Designing a Helical Binder Against the Bacterial Protein EV698_0677

The target is the UPF0125 protein EV698_0677, from bacteria, and the site chosen on it poses a mixed chemical problem. Part of it is a sheet surface with small nonpolar side chains next to charged ones. Beside that lies a loop of serines and prolines, and beyond it a helix studded with arginines. A binder must cover the greasy patches, satisfy the polar groups, and avoid setting positive charge against positive charge. That last demand matters here, because the starting binder, an 89-residue bundle of three helices, is itself full of arginine and lysine.

All structures and outcomes below are computed from models of the complex and scores of its interface; nothing here was measured at the bench.

Target sequence: MVNKPMITVEVAYALPSDQRLISLDLPSGATAREAIQQSGLLAEFPGLDPAESGIGIFSQPVDLDTALNDGDRVEIYRPLQIDPKAQRRARARTQRESRQG
Starting binder sequence: MRRRLTRLERRAIRALRRLSKRIDKVERKRERATSRRERRRLERLLRPAIFQYENGASSLAKYARQGDQRKIRKVLRRLRRMIRKLEKQ

In the starting model, the binder's middle helix does most of the work. Its Phe51 lies against the target's Ala12, Ala14, Glu75 and Tyr77, and its Arg47 hydrogen-bonds to the backbone of Glu52 and Ser53. On the first helix, Asp24 and Glu27 form salt bridges with the target's Arg88. Each design below is compared with the working design, the best so far.

The first design is N55L+S58N, on the middle helix. Asn55 hydrogen-bonds to the target's Gln19, and Ser58 rests against the same residue. Bottom line on N55L+S58N: improved binding is predicted, and both replacements are carried forward. Leu55 makes only slight contact with the target, near Ala14 and Leu21. Asn58 hydrogen-bonds to the backbone of Leu15 and Asp18 and touches Ser17 and Gln19. The new polar contacts at 58 probably help, though the two replacements are not separated.

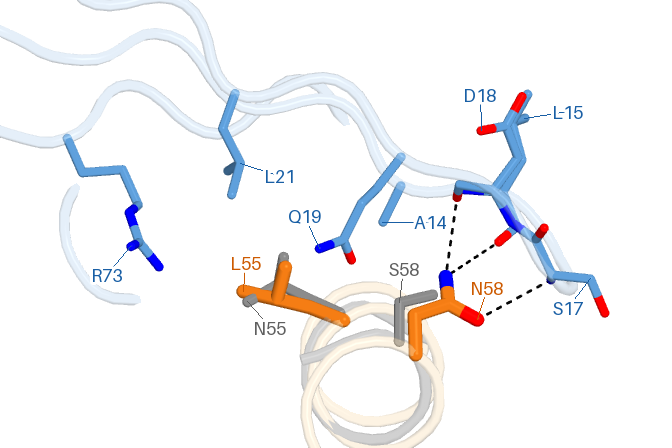
N55L+S58N near the target's Ala14, Leu15, Ser17, Asp18, Gln19, Leu21 and Arg73, with the old side chains gray, the new ones orange and the target blue. Dashes in these pictures mark polar contacts in a single prediction; a bond that most other predictions lack is treated as absent in the text.

The next design is P48I. Pro48 sits against the target's Ser59, Pro61 and Tyr77. With P48I in place, the binder is predicted to outbind the working design, and Ile48 is kept. It touches the same three residues, while Phe51 also reaches Ile76 and Lys85 loses a hydrogen bond to Gln60. Isoleucine's larger nonpolar side chain may simply fill this spot better.

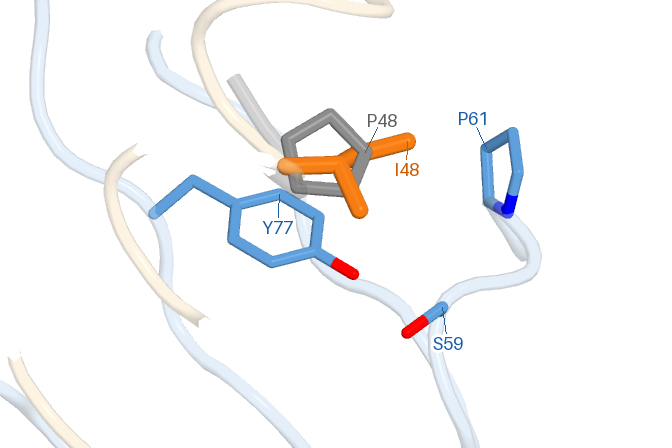
P48I beside the target's Ser59, Pro61 and Tyr77.

Next comes Q52N, which shortens a side chain by one carbon. Gln52 hydrogen-bonds to both Ser59 and Glu75 of the target. With Q52N installed, the binder is predicted to prove superior, and Asn52 joins the working design. Yet Asn52 keeps only the bond to Ser59, and Phe51 gives up its contact with Ile76. The listed contacts do not explain the gain.

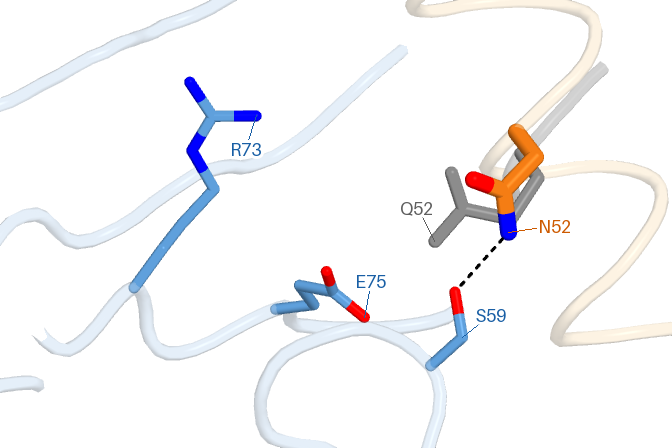
Q52N near the target's Ser59, Arg73 and Glu75.

The design I48M+Y53F changes two positions on the middle helix. Ile48 covers Ser59, Pro61 and Tyr77; Tyr53 has no steady partner on the target. Bottom line on I48M+Y53F: poorer binding is predicted, and the working design stands. Met48 keeps the old contacts and adds Gln60, Phe53 lies against Arg88, and Lys85 loses its hydrogen bond to the backbone of Ser59. One possible cost is methionine's flexibility, since a floppy chain must be held still to pack.

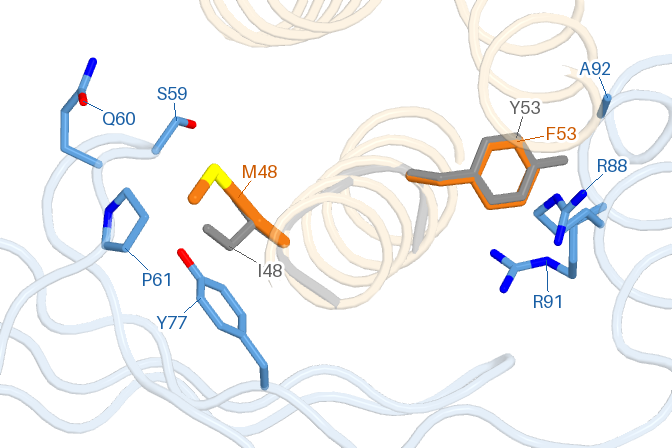
I48M+Y53F, with the target's Ser59, Gln60, Pro61, Tyr77, Arg88, Arg91 and Ala92.

I48M+Y53F+E54D adds a third replacement to that pair. In the working design, Glu54 touches Leu15 and Pro16 and forms a salt bridge with the target's Arg78. With the three in place, the binder is expected to underperform the working design, which is left unchanged. Asp54 keeps the salt bridge and touches Ala14 and Leu15, while Phe53 finds no steady partner. Since the key charge pair survives, Met48 is again a reasonable suspect, but this design cannot prove it.

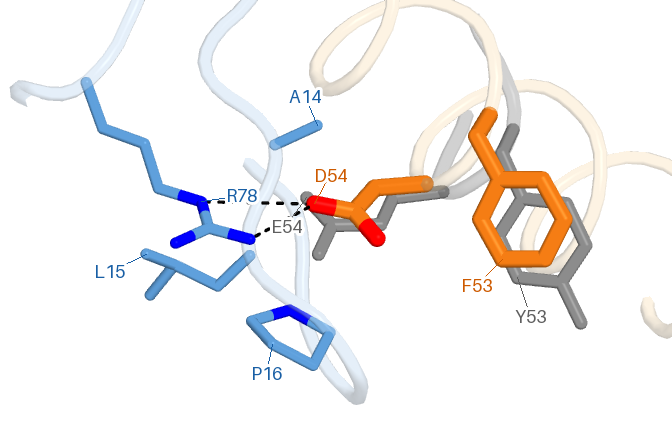
Y53F+E54D near the target's Ala14, Leu15, Pro16 and Arg78.

In L46H+R47L+R78K, Leu46 begins against the target's Leu80. Arg47 hydrogen-bonds to the backbone of Ser53 and lies along Tyr77, Arg78 and Leu80. The binder's own Arg78, on its third helix, sits near the target's Arg73, like charge facing like. With all three installed, the binder is predicted to prove far inferior, and none is kept. His46 still touches Leu80, Leu47 contacts only Pro79 and Leu80, and Lys78 leaves the like charges facing. Leucine cannot replace arginine's side-chain hydrogen bond, a likely part of the loss.

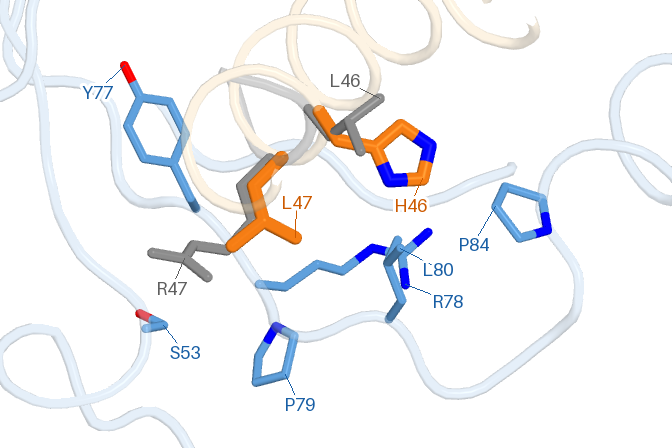
L46H+R47L, with the target's Ser53, Tyr77, Arg78, Pro79, Leu80 and Pro84.

I48A+N52Q trims one side chain and lengthens another. Ile48 has its three contacts, and Asn52 its hydrogen bond to Ser59. Bottom line on I48A+N52Q: much poorer binding is predicted, and the working design does not change. Ala48 touches only Tyr77, whereas Gln52 bonds to both Ser59 and Glu75. The extra hydrogen bond evidently does not rescue the design, and the lost nonpolar cover at 48 may be the larger matter.

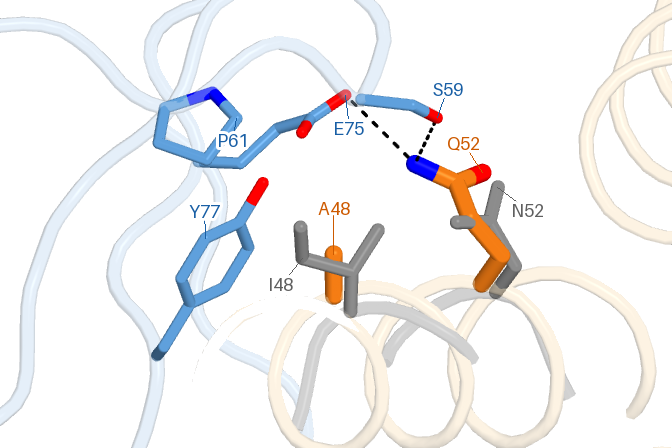
I48A+N52Q near the target's Ser59, Pro61, Glu75 and Tyr77.

R78Y returns to the binder's third helix, where Arg78 faces the target's Arg73. With R78Y in place, the binder is predicted to match the working design, so the arginine is retained. Tyr78 only grazes Arg73. Elsewhere Leu55 and Ser59 of the binder gain contacts with Gln19, while Arg47 loses Tyr77. Removing the like charge seems to buy little, perhaps because this position lies lightly on the target.

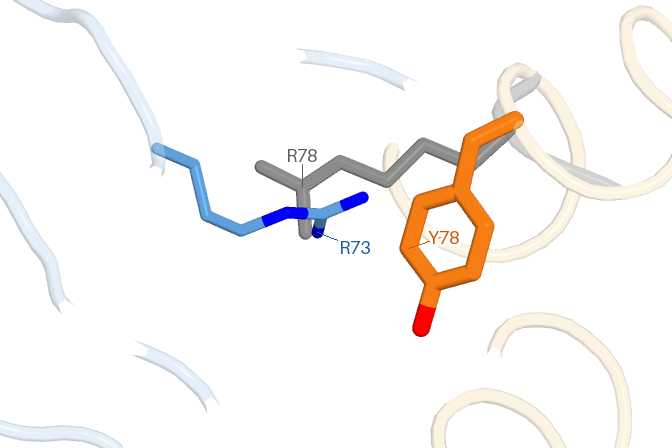
R78Y beside the target's Arg73.

I48A+E54D+N58S touches three positions at once. Ile48 covers Ser59, Pro61 and Tyr77, Glu54 pairs with the target's Arg78, and Asn58 holds the backbone of Leu15 and Asp18. With these installed, the binder is predicted to prove far inferior, and none is adopted. The pose shifts. Ala48 keeps only Tyr77, Asp54 keeps its salt bridge but no packing, and Ser58 bonds to Gln19 instead of the backbone. Lost cover at 48 and lost hydrogen bonds at 58 could both contribute.

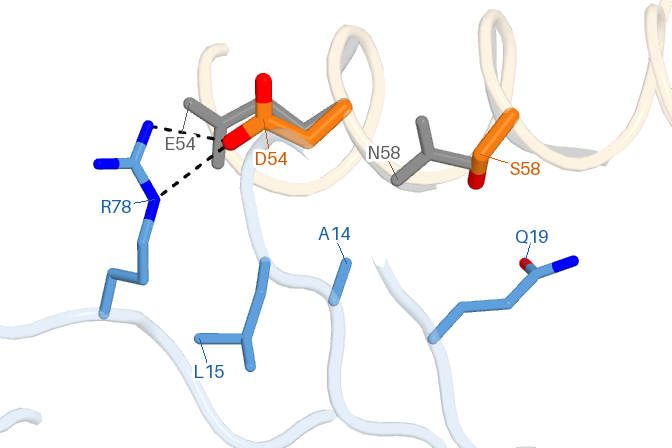
E54D+N58S near the target's Ala14, Leu15, Gln19 and Arg78.

R47M+E54L exchanges two charged side chains for nonpolar ones. Arg47 bonds to the backbone of Ser53, and Glu54 forms its salt bridge with the target's Arg78. Bottom line on R47M+E54L: poorer binding is predicted, and both original residues stay. Met47 contacts Pro79 and Leu80, and Leu54 lies on Ala14, Leu15 and Pro16. Added nonpolar contact probably does not repay the lost hydrogen bond and salt bridge.

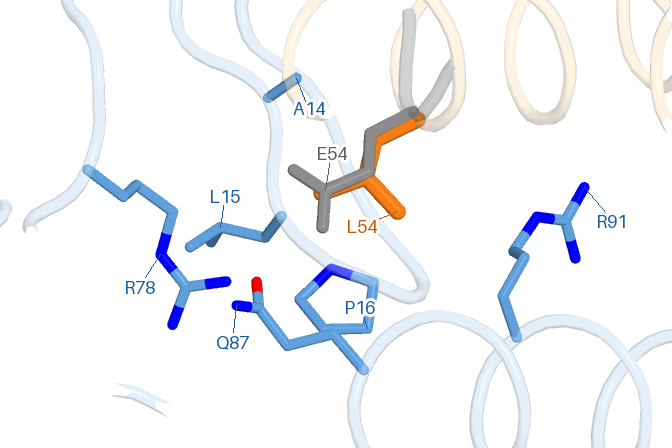
E54L, with the target's Ala14, Leu15, Pro16, Arg78, Gln87 and Arg91.

F51W enlarges the aromatic ring that covers Ala12, Ala14, Glu75 and Tyr77. With F51W in place, the binder is predicted to fall far short of the working design, and Phe51 stays. Trp51 keeps every old contact, adds Arg73, and hydrogen-bonds to the backbone of Ile76, while Asn58 loses its packing on Gln19. More contacts, then, do not guarantee a better design; tryptophan may be too bulky here.

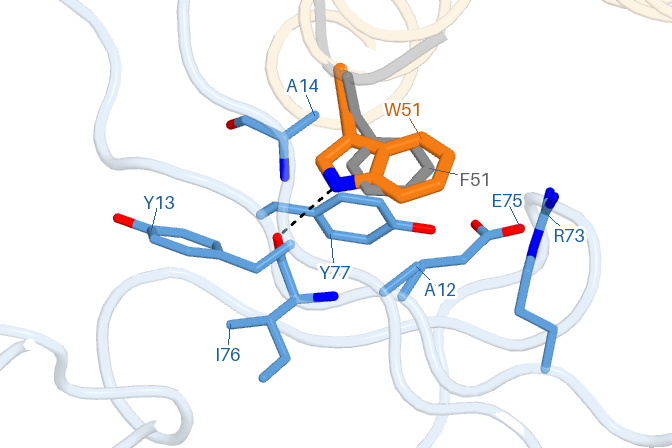
F51W among the target's Ala12, Tyr13, Ala14, Arg73, Glu75, Ile76 and Tyr77.

L46M is a single replacement where Leu46 meets the target's Leu80. With L46M installed, the binder is predicted to prove equivalent, and leucine is retained. Met46 also rests on Leu80. Both side chains are nonpolar and similar in size, which fits the result.

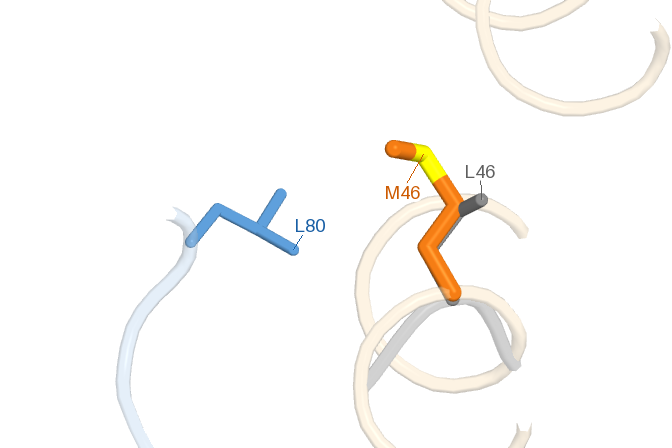
L46M beside the target's Leu80.

I48N puts a polar side chain where Ile48 covers Ser59, Pro61 and Tyr77. Bottom line on I48N: much poorer binding is predicted, and Ile48 remains. Asn48 keeps all three contacts and adds hydrogen bonds to Tyr77 and to the backbone of Ser59. The likely cost is burying a polar amide where a nonpolar side chain had been.

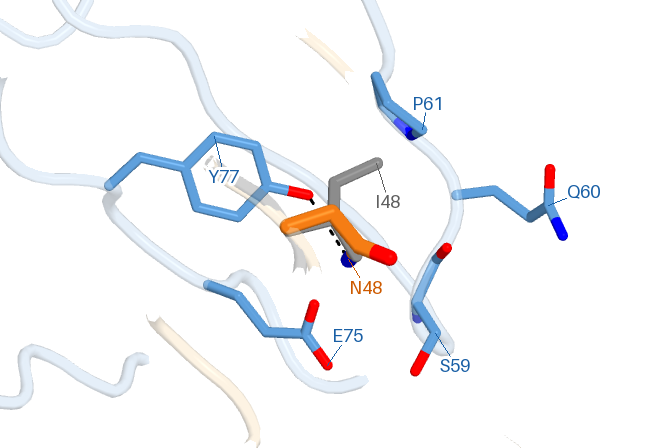
I48N near the target's Ser59, Gln60, Pro61, Glu75 and Tyr77.

I48L tests an isomer at the same position, with the same atoms branched one carbon further out. With I48L in place, the binder is predicted to fall far below the working design, which keeps its isoleucine. Leu48 touches Ser59 and Tyr77 but not Pro61, the pose shifts, and Lys85 loses its bond to the backbone of Ser59. Shape, and not just greasiness, seems to matter here.

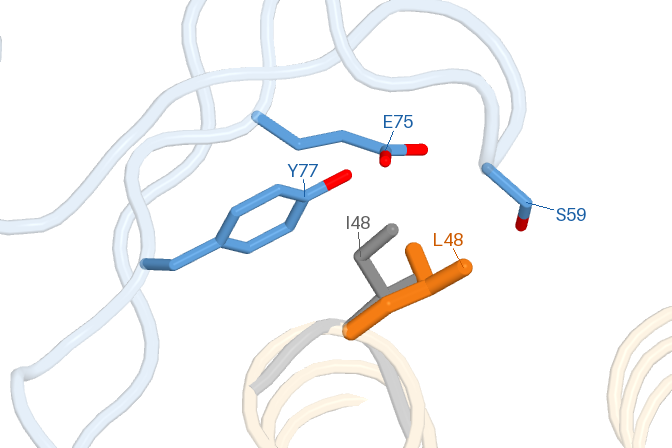
I48L, with the target's Ser59, Glu75 and Tyr77.

L55I makes the reverse exchange at position 55, where Leu55 only brushes Ala14, Gln19, Leu21 and Arg73. With L55I installed, the binder is predicted to prove equivalent, and Leu55 stays. Ile55 lies more firmly on Ala14 and Gln19, though the pose shifts. Either nonpolar side chain appears to serve.

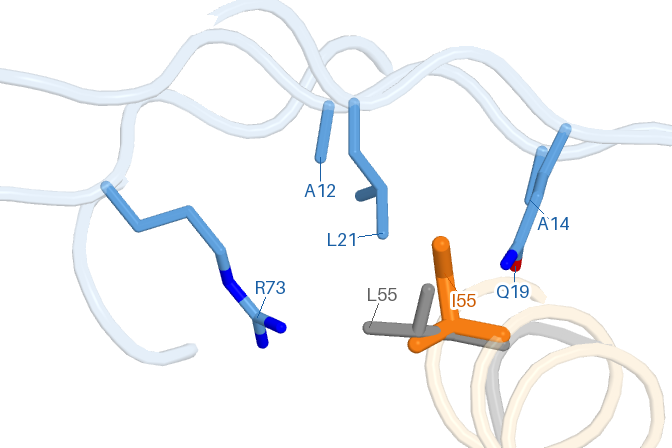
L55I near the target's Ala12, Ala14, Gln19, Leu21 and Arg73.

R30Y+Y53F+E54D joins a first-helix replacement to two on the middle helix. Arg30 barely meets Leu80, Tyr53 has no steady partner, and Glu54 holds the target's Arg78 while touching Leu15 and Pro16. Bottom line on R30Y+Y53F+E54D: improved binding is predicted, and all three are carried forward. Tyr30 lies on Leu80, Phe53 on Arg91 and Thr94, and Asp54 keeps the salt bridge while touching Ala14 and Leu15. Arg47 also regains its bond to the backbone of Glu52. The new aromatic contacts may help, but the three shares cannot be separated.

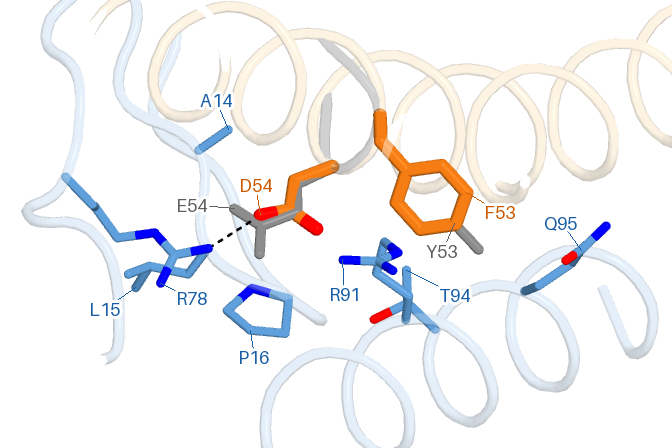
Y53F+E54D, with the target's Ala14, Leu15, Pro16, Arg78, Arg91, Thr94 and Gln95.

This is the overall best design, predicted to be far better than the start. It carries R30Y+P48I+Q52N+Y53F+E54D+N55L+S58N.

Final binder sequence: MRRRLTRLERRAIRALRRLSKRIDKVERKYERATSRRERRRLERLLRIAIFNFDLGANSLAKYARQGDQRKIRKVLRRLRRMIRKLEKQ

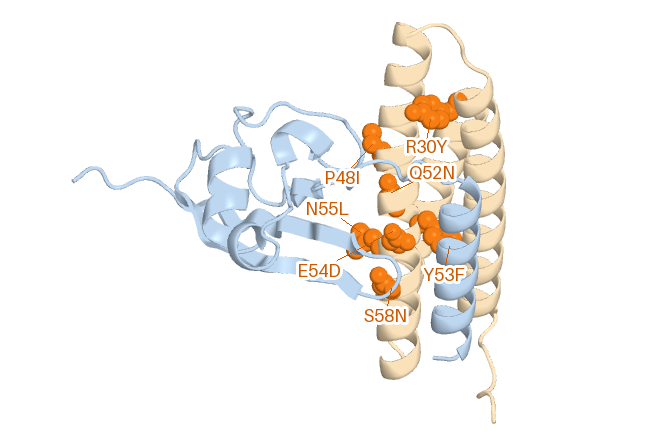
The whole final complex, with the target pale blue, the binder pale orange and the side chains that differ from the start shown as orange spheres.

What, then, does this target want from a binder? The predictions speak most clearly at position 48, which faces Ser59, Pro61 and Tyr77. They favor isoleucine: proline, leucine and asparagine each rank lower in direct comparison, and alanine and methionine appear only in weaker combinations. At 51, against Ala12, Ala14, Glu75 and Tyr77, they favor phenylalanine over the larger tryptophan. At 52, asparagine, bonded to Ser59, is preferred to glutamine.

Other lessons are softer. An acid at 54 suits the target's Arg78, and an arginine at 47 suits the backbone of Glu52 and Ser53, but both were lost only in company with other changes. Asparagine at 58 reaches the backbone of Leu15 and Asp18, with the same caveat. Nonpolar side chains do well at 46 and 55, where close relatives rank alike. Aromatics at 30 and 53 look promising beside Leu80 and Arg91, though neither was tested alone. Asp24 and Glu27, never varied, offer negative charge to the arginines of the target's helix.

The predictions advise against shrinking or polarizing position 48, enlarging 51, or trading the charged groups at 47 and 54 for grease. They also warn against counting contacts: several designs gained hydrogen bonds and still ranked lower.